The starting design is a 90-residue minibinder modelled against a DUF2249 domain-containing protein from Hydrogenophilus. All structures and effects on binding here are computational predictions, not measurements.

Target: MSDPAVAHDKPWAEPPPGFTEVGCVTIDARTWLPPEPFNRTIETLETLHPDQWIRLLLYRHPLPLFDALDEWGWRYSCHDHGDGTVEIHIWKPLP

Starting design: MPETREERMERLMERLISRLERELRRRGLELASLSDDEAFRLFPMLVFMPDYPPGPGYPALLAEVERKMGKYREVFYRAKRRVLEERAAQ

In silico complex, binder last:
Amino acid sequence: MSDPAVAHDKPWAEPPPGFTEVGCVTIDARTWLPPEPFNRTIETLETLHPDQWIRLLLYRHPLPLFDALDEWGWRYSCHDHGDGTVEIHIWKPLP
Amino acid sequence: MPETREERMERLMERLISRLERELRRRGLELASLSDDEAFRLFPMLVFMPDYPPGPGYPALLAEVERKMGKYREVFYRAKRRVLEERAAQ
């Protein structure tokens, strides 16, 4: 059985162009307090391989995180779901 | 040489403190009138969840979030001082 909390209960957005679900690192932070979603995301980005990307789940659009991603040159996109989940994809810019 | 991790974090923290400053002003407060501890206590909820409605459990929530922010305390204090110094020089 795959992870029942994440993998099979919802249709997540398609991976970013050039990526697959195999490279997905999921951070489900919908119940986390600040700054844990921000901190975990930044830490994960520091070790992210070129074929990996992050699927971050929150109940809000994380403007401070977007500031950091913009400042540091990471790519991202947002995908809103009907249950209030905001699915954010984050990946390394190409060389 | 690339910017160090500490340098990147401090620069980002200055940007986040500018967000804190804007959120405080929306509420009739000035960053310069708050002690370092007062500002740090308010910082994460005002910056990361500015629309969270205060209620009976809000003081307990602030305390819990402040405990989780501990590793950012020193860089926050340095960045707050630098932001305020920049404001005073203008």

The binder's first helix lies along the target's Pro64, Asp67, Ala68, Glu71 and Trp72, and also reaches Glu46. Phe48, on its second helix, sits among the target's Pro34, Pro35, Phe38 and Pro64. Its third helix runs past the target from Leu33 to Glu43. Each round makes replacements in the current lead, initially this design, and is compared with it.

## Round 1

What does changing arginine 5 to serine do to the predicted strength of the complex? Nothing notable, so the lead stays. Arg5, early in the first helix, forms a salt bridge with the target's Glu46, while the short serine makes no lasting contact. That bridge appears dispensable.

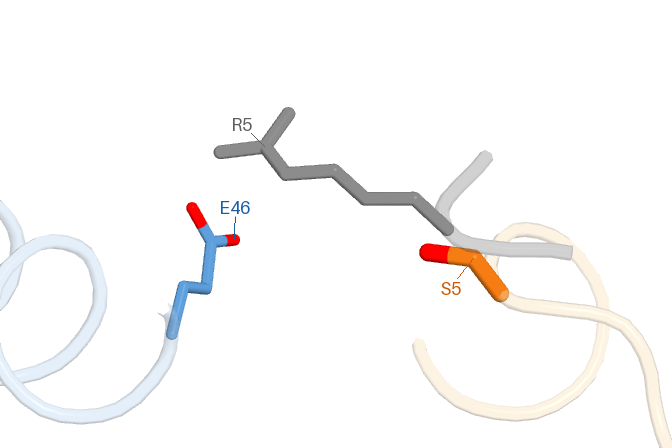
Arginine 5 to serine near Glu46, with the old side chain gray, the new one orange and the target's residues blue. Throughout, dashed lines are the polar contacts of just the one model drawn; the text follows the consensus of the predictions, so the two can differ.

## Round 2

Does arginine 8 to tyrosine make predicted binding tighter or looser? Much looser, and it is dropped. Arg8, in the first helix, rests against the target's Trp72. The variant cannot be placed reliably, so its contacts are unknown, but a rigid ring may fit poorly where a flexible chain lay.

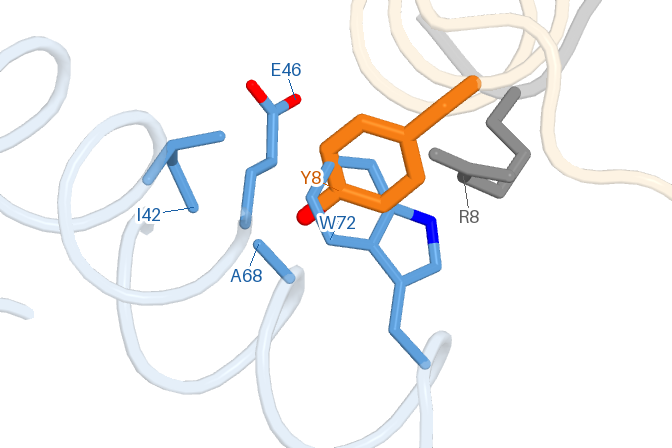
Arginine 8 to tyrosine, overlaid on the earlier pose, with the target's Glu46, Ala68 and Trp72.

## Round 3

Is arginine 11 to tyrosine a favourable change? No, it is predicted to be unfavourable and is not kept. Tyrosine still touches the target's Glu71 from the first helix, but loses arginine's salt bridge to it. Positive charge seems to matter more here than contact alone.

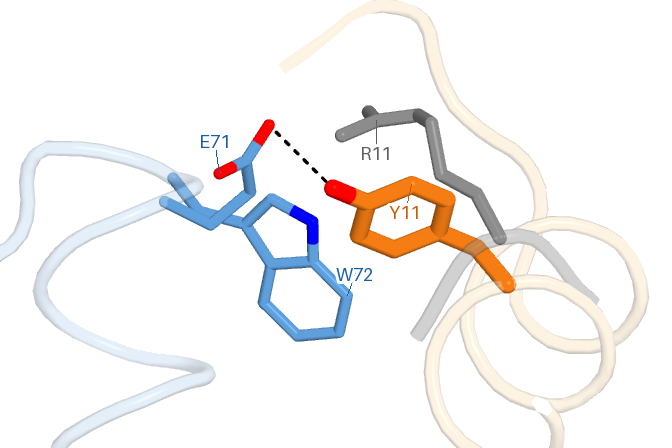
Arginine 11 to tyrosine beside the target's Glu71 and Trp72.

## Round 4

Do arginine 11 to threonine, valine 47 to glutamate and methionine 49 to glutamate make a better or a worse binder? A far worse one, by prediction, so the lead stands. In the lead, Arg11 pairs with the target's Glu71, Val47 touches Pro64, and Met49 lies against Pro34 and Arg60. No dependable pose emerges for the variant. Losing a bridge and bringing acids near prolines could both hurt, but the effects cannot be separated.

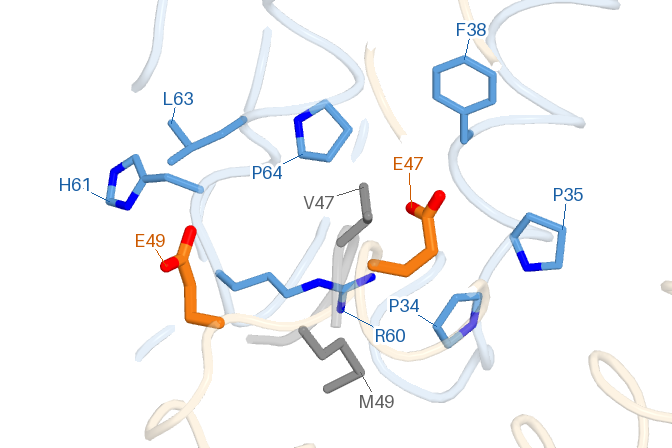
Valine 47 and methionine 49 to glutamate, overlaid on the earlier pose, near the target's Pro34, Arg60 and Pro64.

## Round 5

Is modelled binding worse or better with arginine 19 to histidine, phenylalanine 48 to glutamate and lysine 71 to serine? Much worse, and none is kept. The lead's Arg19 and Lys71 form salt bridges with the target's Asp67 and Glu43, while Phe48 fills a nonpolar patch. The variant's placement is uncertain. Burying a charge at position 48 is a plausible cause, though the other replacements may contribute.

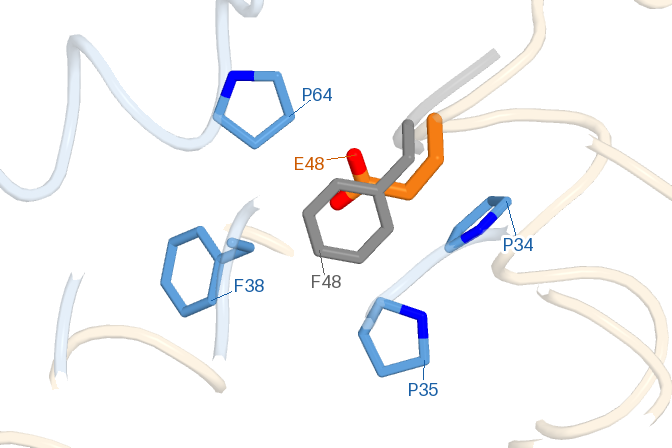
Phenylalanine 48 to glutamate, overlaid on the earlier pose, among the target's Pro34, Pro35, Phe38 and Pro64.

## Round 6

How does methionine 9 to glutamate affect the complex's predicted strength? Hardly at all, and the lead is unchanged. Met9 leans on the target's Trp72, which glutamate only grazes. Its first-helix neighbours Arg8 and Leu12 may cover that ring well enough.

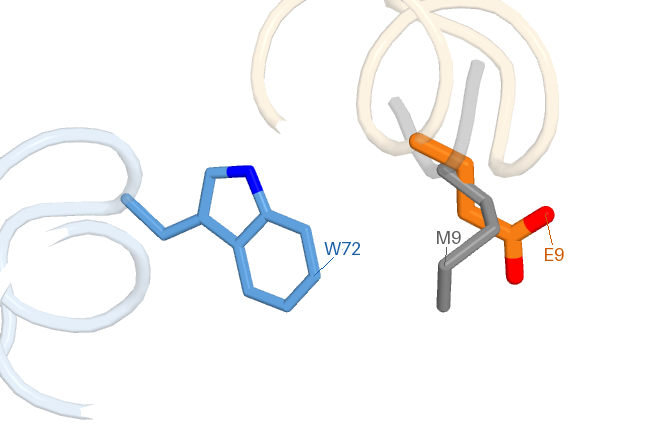
Methionine 9 to glutamate beside the target's Trp72.

## Round 7

With arginine 5 to phenylalanine, arginine 8 to methionine and methionine 49 to phenylalanine, is the expected grip tighter or looser? Looser, so the set is dropped. Met8 still meets the target's Trp72, and Phe49, in a loop, still meets Pro34 and Arg60. The bridge from position 5 to Glu46 goes, but serine removed that harmlessly, so these contacts do not explain the decline.

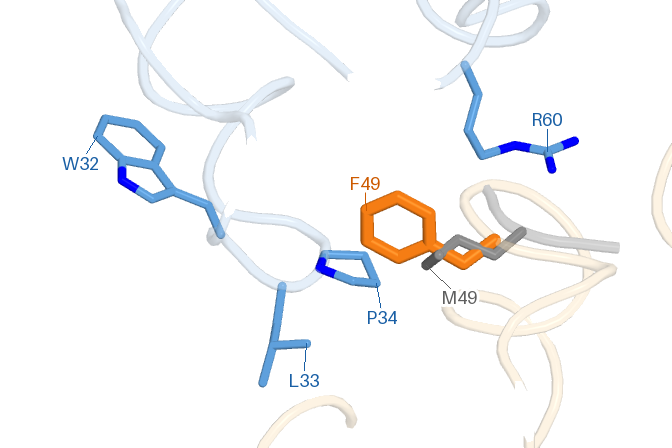
Methionine 49 to phenylalanine near the target's Trp32, Leu33, Pro34 and Arg60.

## Round 8

Are arginine 19 to methionine, phenylalanine 48 to tyrosine and glutamate 64 to methionine favourable together? No, they are predicted to be strongly unfavourable and are discarded. In the lead, Arg19 touches the target's Leu63 and pairs with Asp67, Phe48 sits among the prolines, and Glu64 just brushes Leu33. The variant has no trustworthy pose, and this round alone cannot assign the blame.

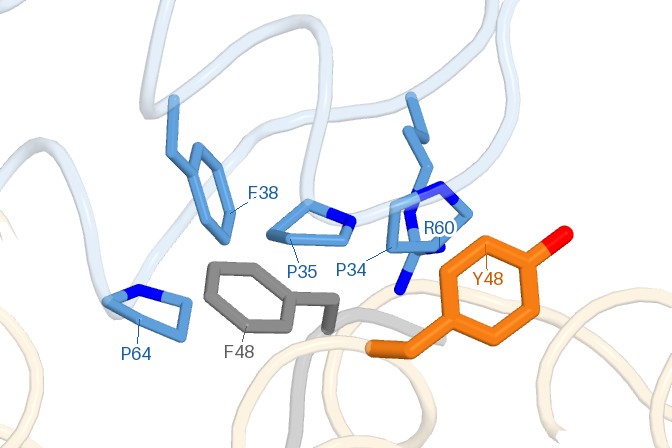
Phenylalanine 48 to tyrosine with the target's Pro34, Pro35, Phe38, Arg60 and Pro64.

## Round 9

Does arginine 15 to asparagine give a better or a worse binder? A worse one in the model, so arginine stays. From the first helix, Arg15 forms salt bridges with the target's Asp67 and Glu71, whereas asparagine offers only a hydrogen bond to Glu71. Elsewhere, the binder's Arg8 pairs with Glu46 and its Leu16 shifts from Pro64 to Phe38, apparently without making up for the lost charge.

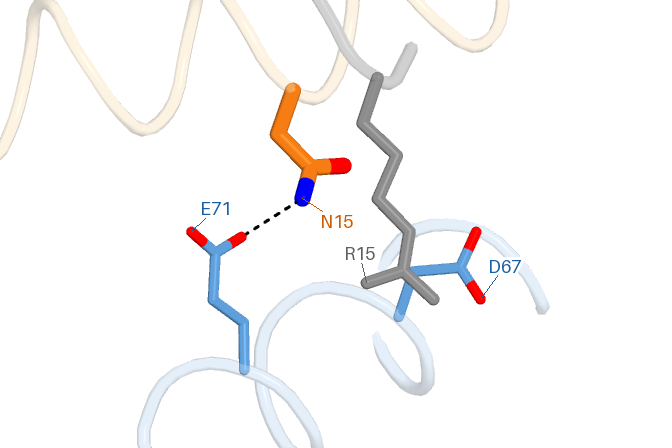
Arginine 15 to asparagine beside the target's Asp67 and Glu71.

## Round 10

Is predicted binding worse or better with leucine 16 to valine? Far worse, and it is set aside. Leu16 reaches from the first helix to the target's Pro64, and the variant cannot be positioned with confidence. Valine is shorter and less suited to helices, so it may leave a gap or unsettle the helix.

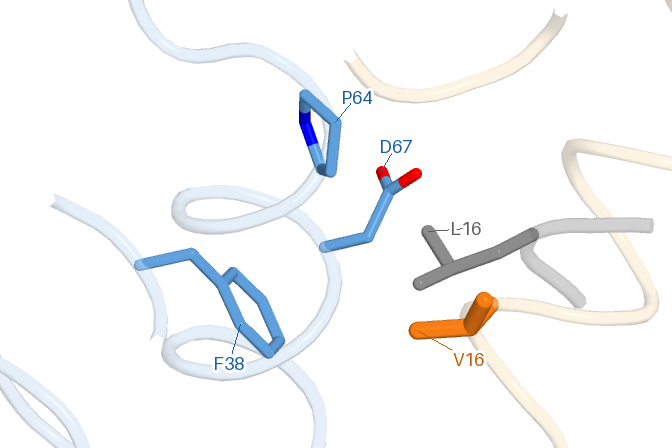
Leucine 16 to valine near the target's Phe38, Pro64 and Asp67.

## Round 11

What do arginine 15 to glutamate, leucine 61 to lysine and lysine 68 to methionine do to the complex? They are predicted to weaken it greatly, so the lead holds. In the lead's third helix, Leu61 touches the target's Leu33, and Lys68 lies along Pro35 and Glu36. The variant finds no convincing pose. Glutamate at 15 would probably repel the target's Asp67 and Glu71, though its share of the loss is unknown.

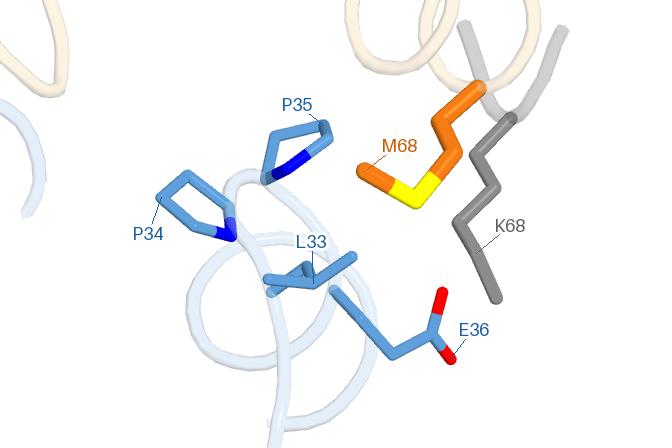
Lysine 68 to methionine near the target's Leu33, Pro34, Pro35 and Glu36.

## Round 12

Is the arginine 15 to alanine variant expected to bind more tightly or more loosely? More loosely, and it is not adopted. Alanine forms no salt bridges and scarcely reaches the target's Asp67. New contacts elsewhere, including the binder's Leu16 with Phe38 and Val65 with Pro35, evidently fall short. Like asparagine, it suggests that this position needs a long, positive side chain.

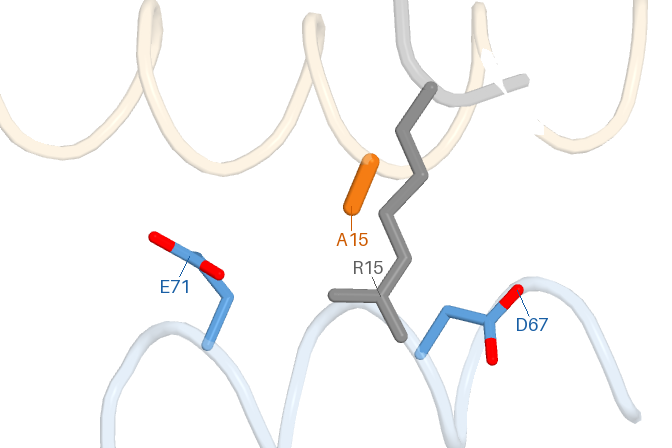
Arginine 15 to alanine beside the target's Asp67 and Glu71.

## Round 13

Is arginine 5 to threonine favourable? It is predicted to be neutral, and the lead stays. Like serine, threonine gives up the bridge to the target's Glu46 and holds no steady contact, again suggesting that this pairing adds little.

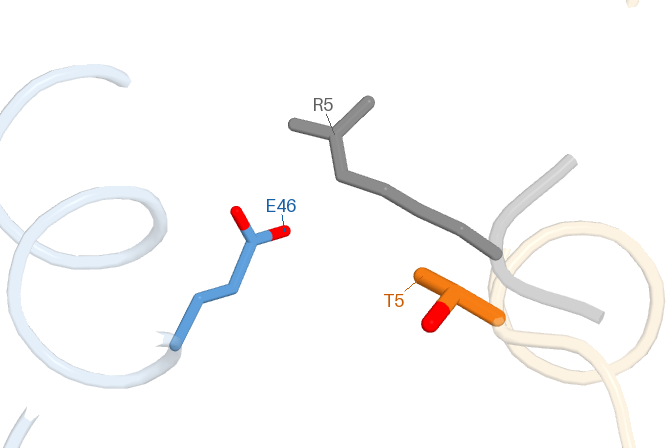
Arginine 5 to threonine near the target's Glu46.

## Round 14

Does phenylalanine 48 to tyrosine alone make a better or a worse binder? A much worse one, by prediction, so phenylalanine stays. Its ring nestles among the target's Pro34, Pro35, Phe38 and Pro64, and adding just a hydroxyl leaves no reliable pose. The site probably lacks room or a partner for that group. This replacement could by itself account for round 8.

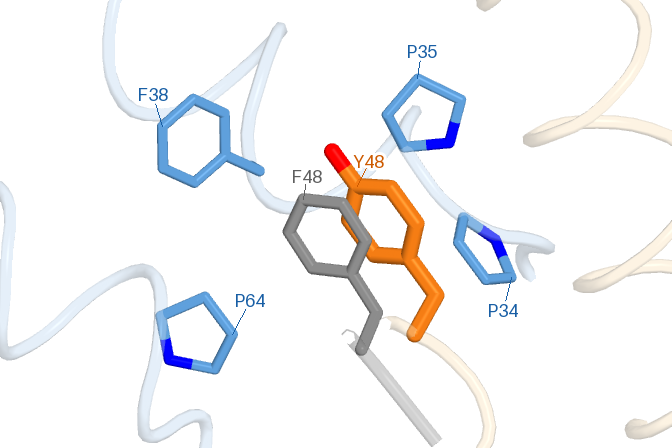
Phenylalanine 48 to tyrosine, overlaid on the earlier pose, among the target's Pro34, Pro35, Phe38 and Pro64.

## Round 15

Is modelled binding worse or better with leucine 62 to phenylalanine? Better, and this variant becomes the current lead. Neither side chain at this third-helix position keeps contact with the target. However, the binder's Tyr52 now meets Pro34 and Arg60, and its Tyr72 meets Phe38, while Met49 leaves Arg60. The larger ring may adjust the binder's own packing and so reposition its neighbours.

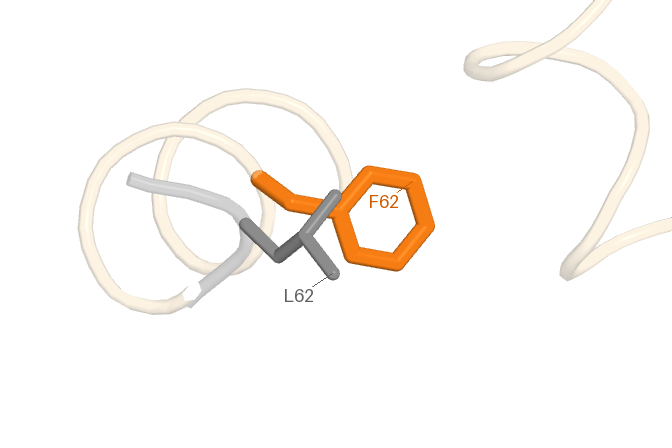
Leucine 62 to phenylalanine, with no target residue close enough to draw.

## Round 16

How do arginine 19 to leucine, phenylalanine 48 to isoleucine and valine 65 to isoleucine affect predicted strength? They reduce it sharply, and the Phe62 lead stands. In that lead, Arg19 pairs with the target's Asp67, Phe48 fills the proline patch, and Val65 touches Pro34. The variant's pose is unresolved. Branched isoleucine may be a poor substitute for a flat ring, but no replacement is isolated here.

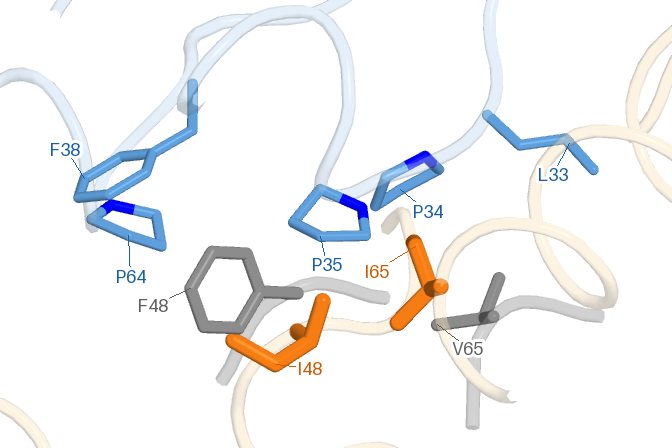
Phenylalanine 48 and valine 65 to isoleucine, overlaid on the earlier pose, near the target's Pro34, Pro35, Phe38 and Pro64.

## Round 17

Do serine 18 to arginine, leucine 29 to methionine and valine 47 to leucine tighten or loosen predicted binding? They tighten it, and all are carried forward. Positions 18 and 29 have no stable target contact before or after, and Leu47 only skims the target's Pro64, where valine sat snugly. The binder's Arg15 gains packing against Glu71, while its Arg19 leaves Leu63. These shifts do not clearly explain the gain, and no single replacement can take the credit.

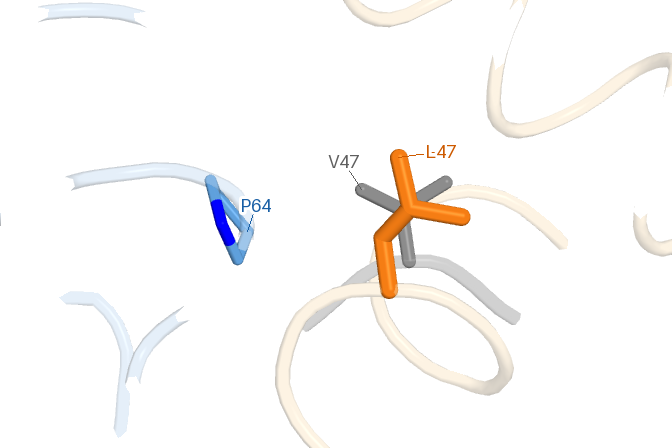
Valine 47 to leucine beside the target's Pro64.

## What the target wants

The best design overall carries Arg18, Met29, Leu47 and Phe62. It is predicted to bind far better than the start, with a confidently modelled interface.

Final design: MPETREERMERLMERLIRRLERELRRRGMELASLSDDEAFRLFPMLLFMPDYPPGPGYPALFAEVERKMGKYREVFYRAKRRVLEERAAQ

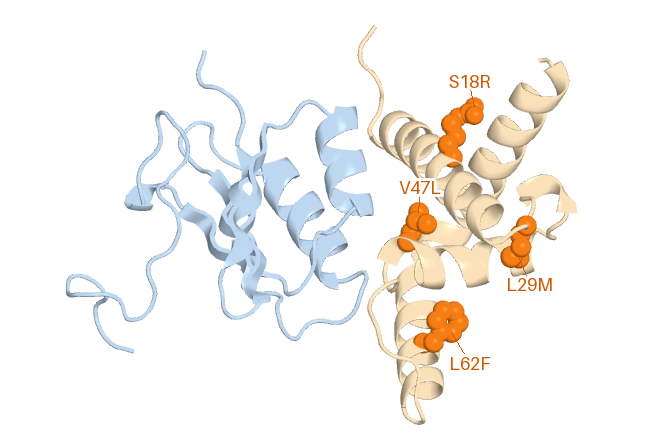
The whole final complex, with the target pale blue, the binder pale orange and side chains that differ from the start as orange spheres.

The predictions favor a close nonpolar fit flanked by positive charge. The binder needs phenylalanine at 48, against the target's Pro34, Pro35, Phe38 and Pro64, and leucine at 16, against Pro64. Arginines at 11 and 15 suit the target's Glu71 and Asp67, and Arg15 also reaches Asp70 in the final model. The binder's Leu12, Arg19, Leu61, Val65, Lys68 and Tyr72 add contacts, though none was tested alone.

Position 5 tolerates small polar side chains, and position 9 tolerates glutamate. Positions away from the interface deserve attention too, as phenylalanine at 62 shows. The predictions argue against tyrosine at 8, 11 or 48, shortening Leu16, and removing the positive charge at 15. Acids beside the target's prolines also look risky, though they were only tried in combination.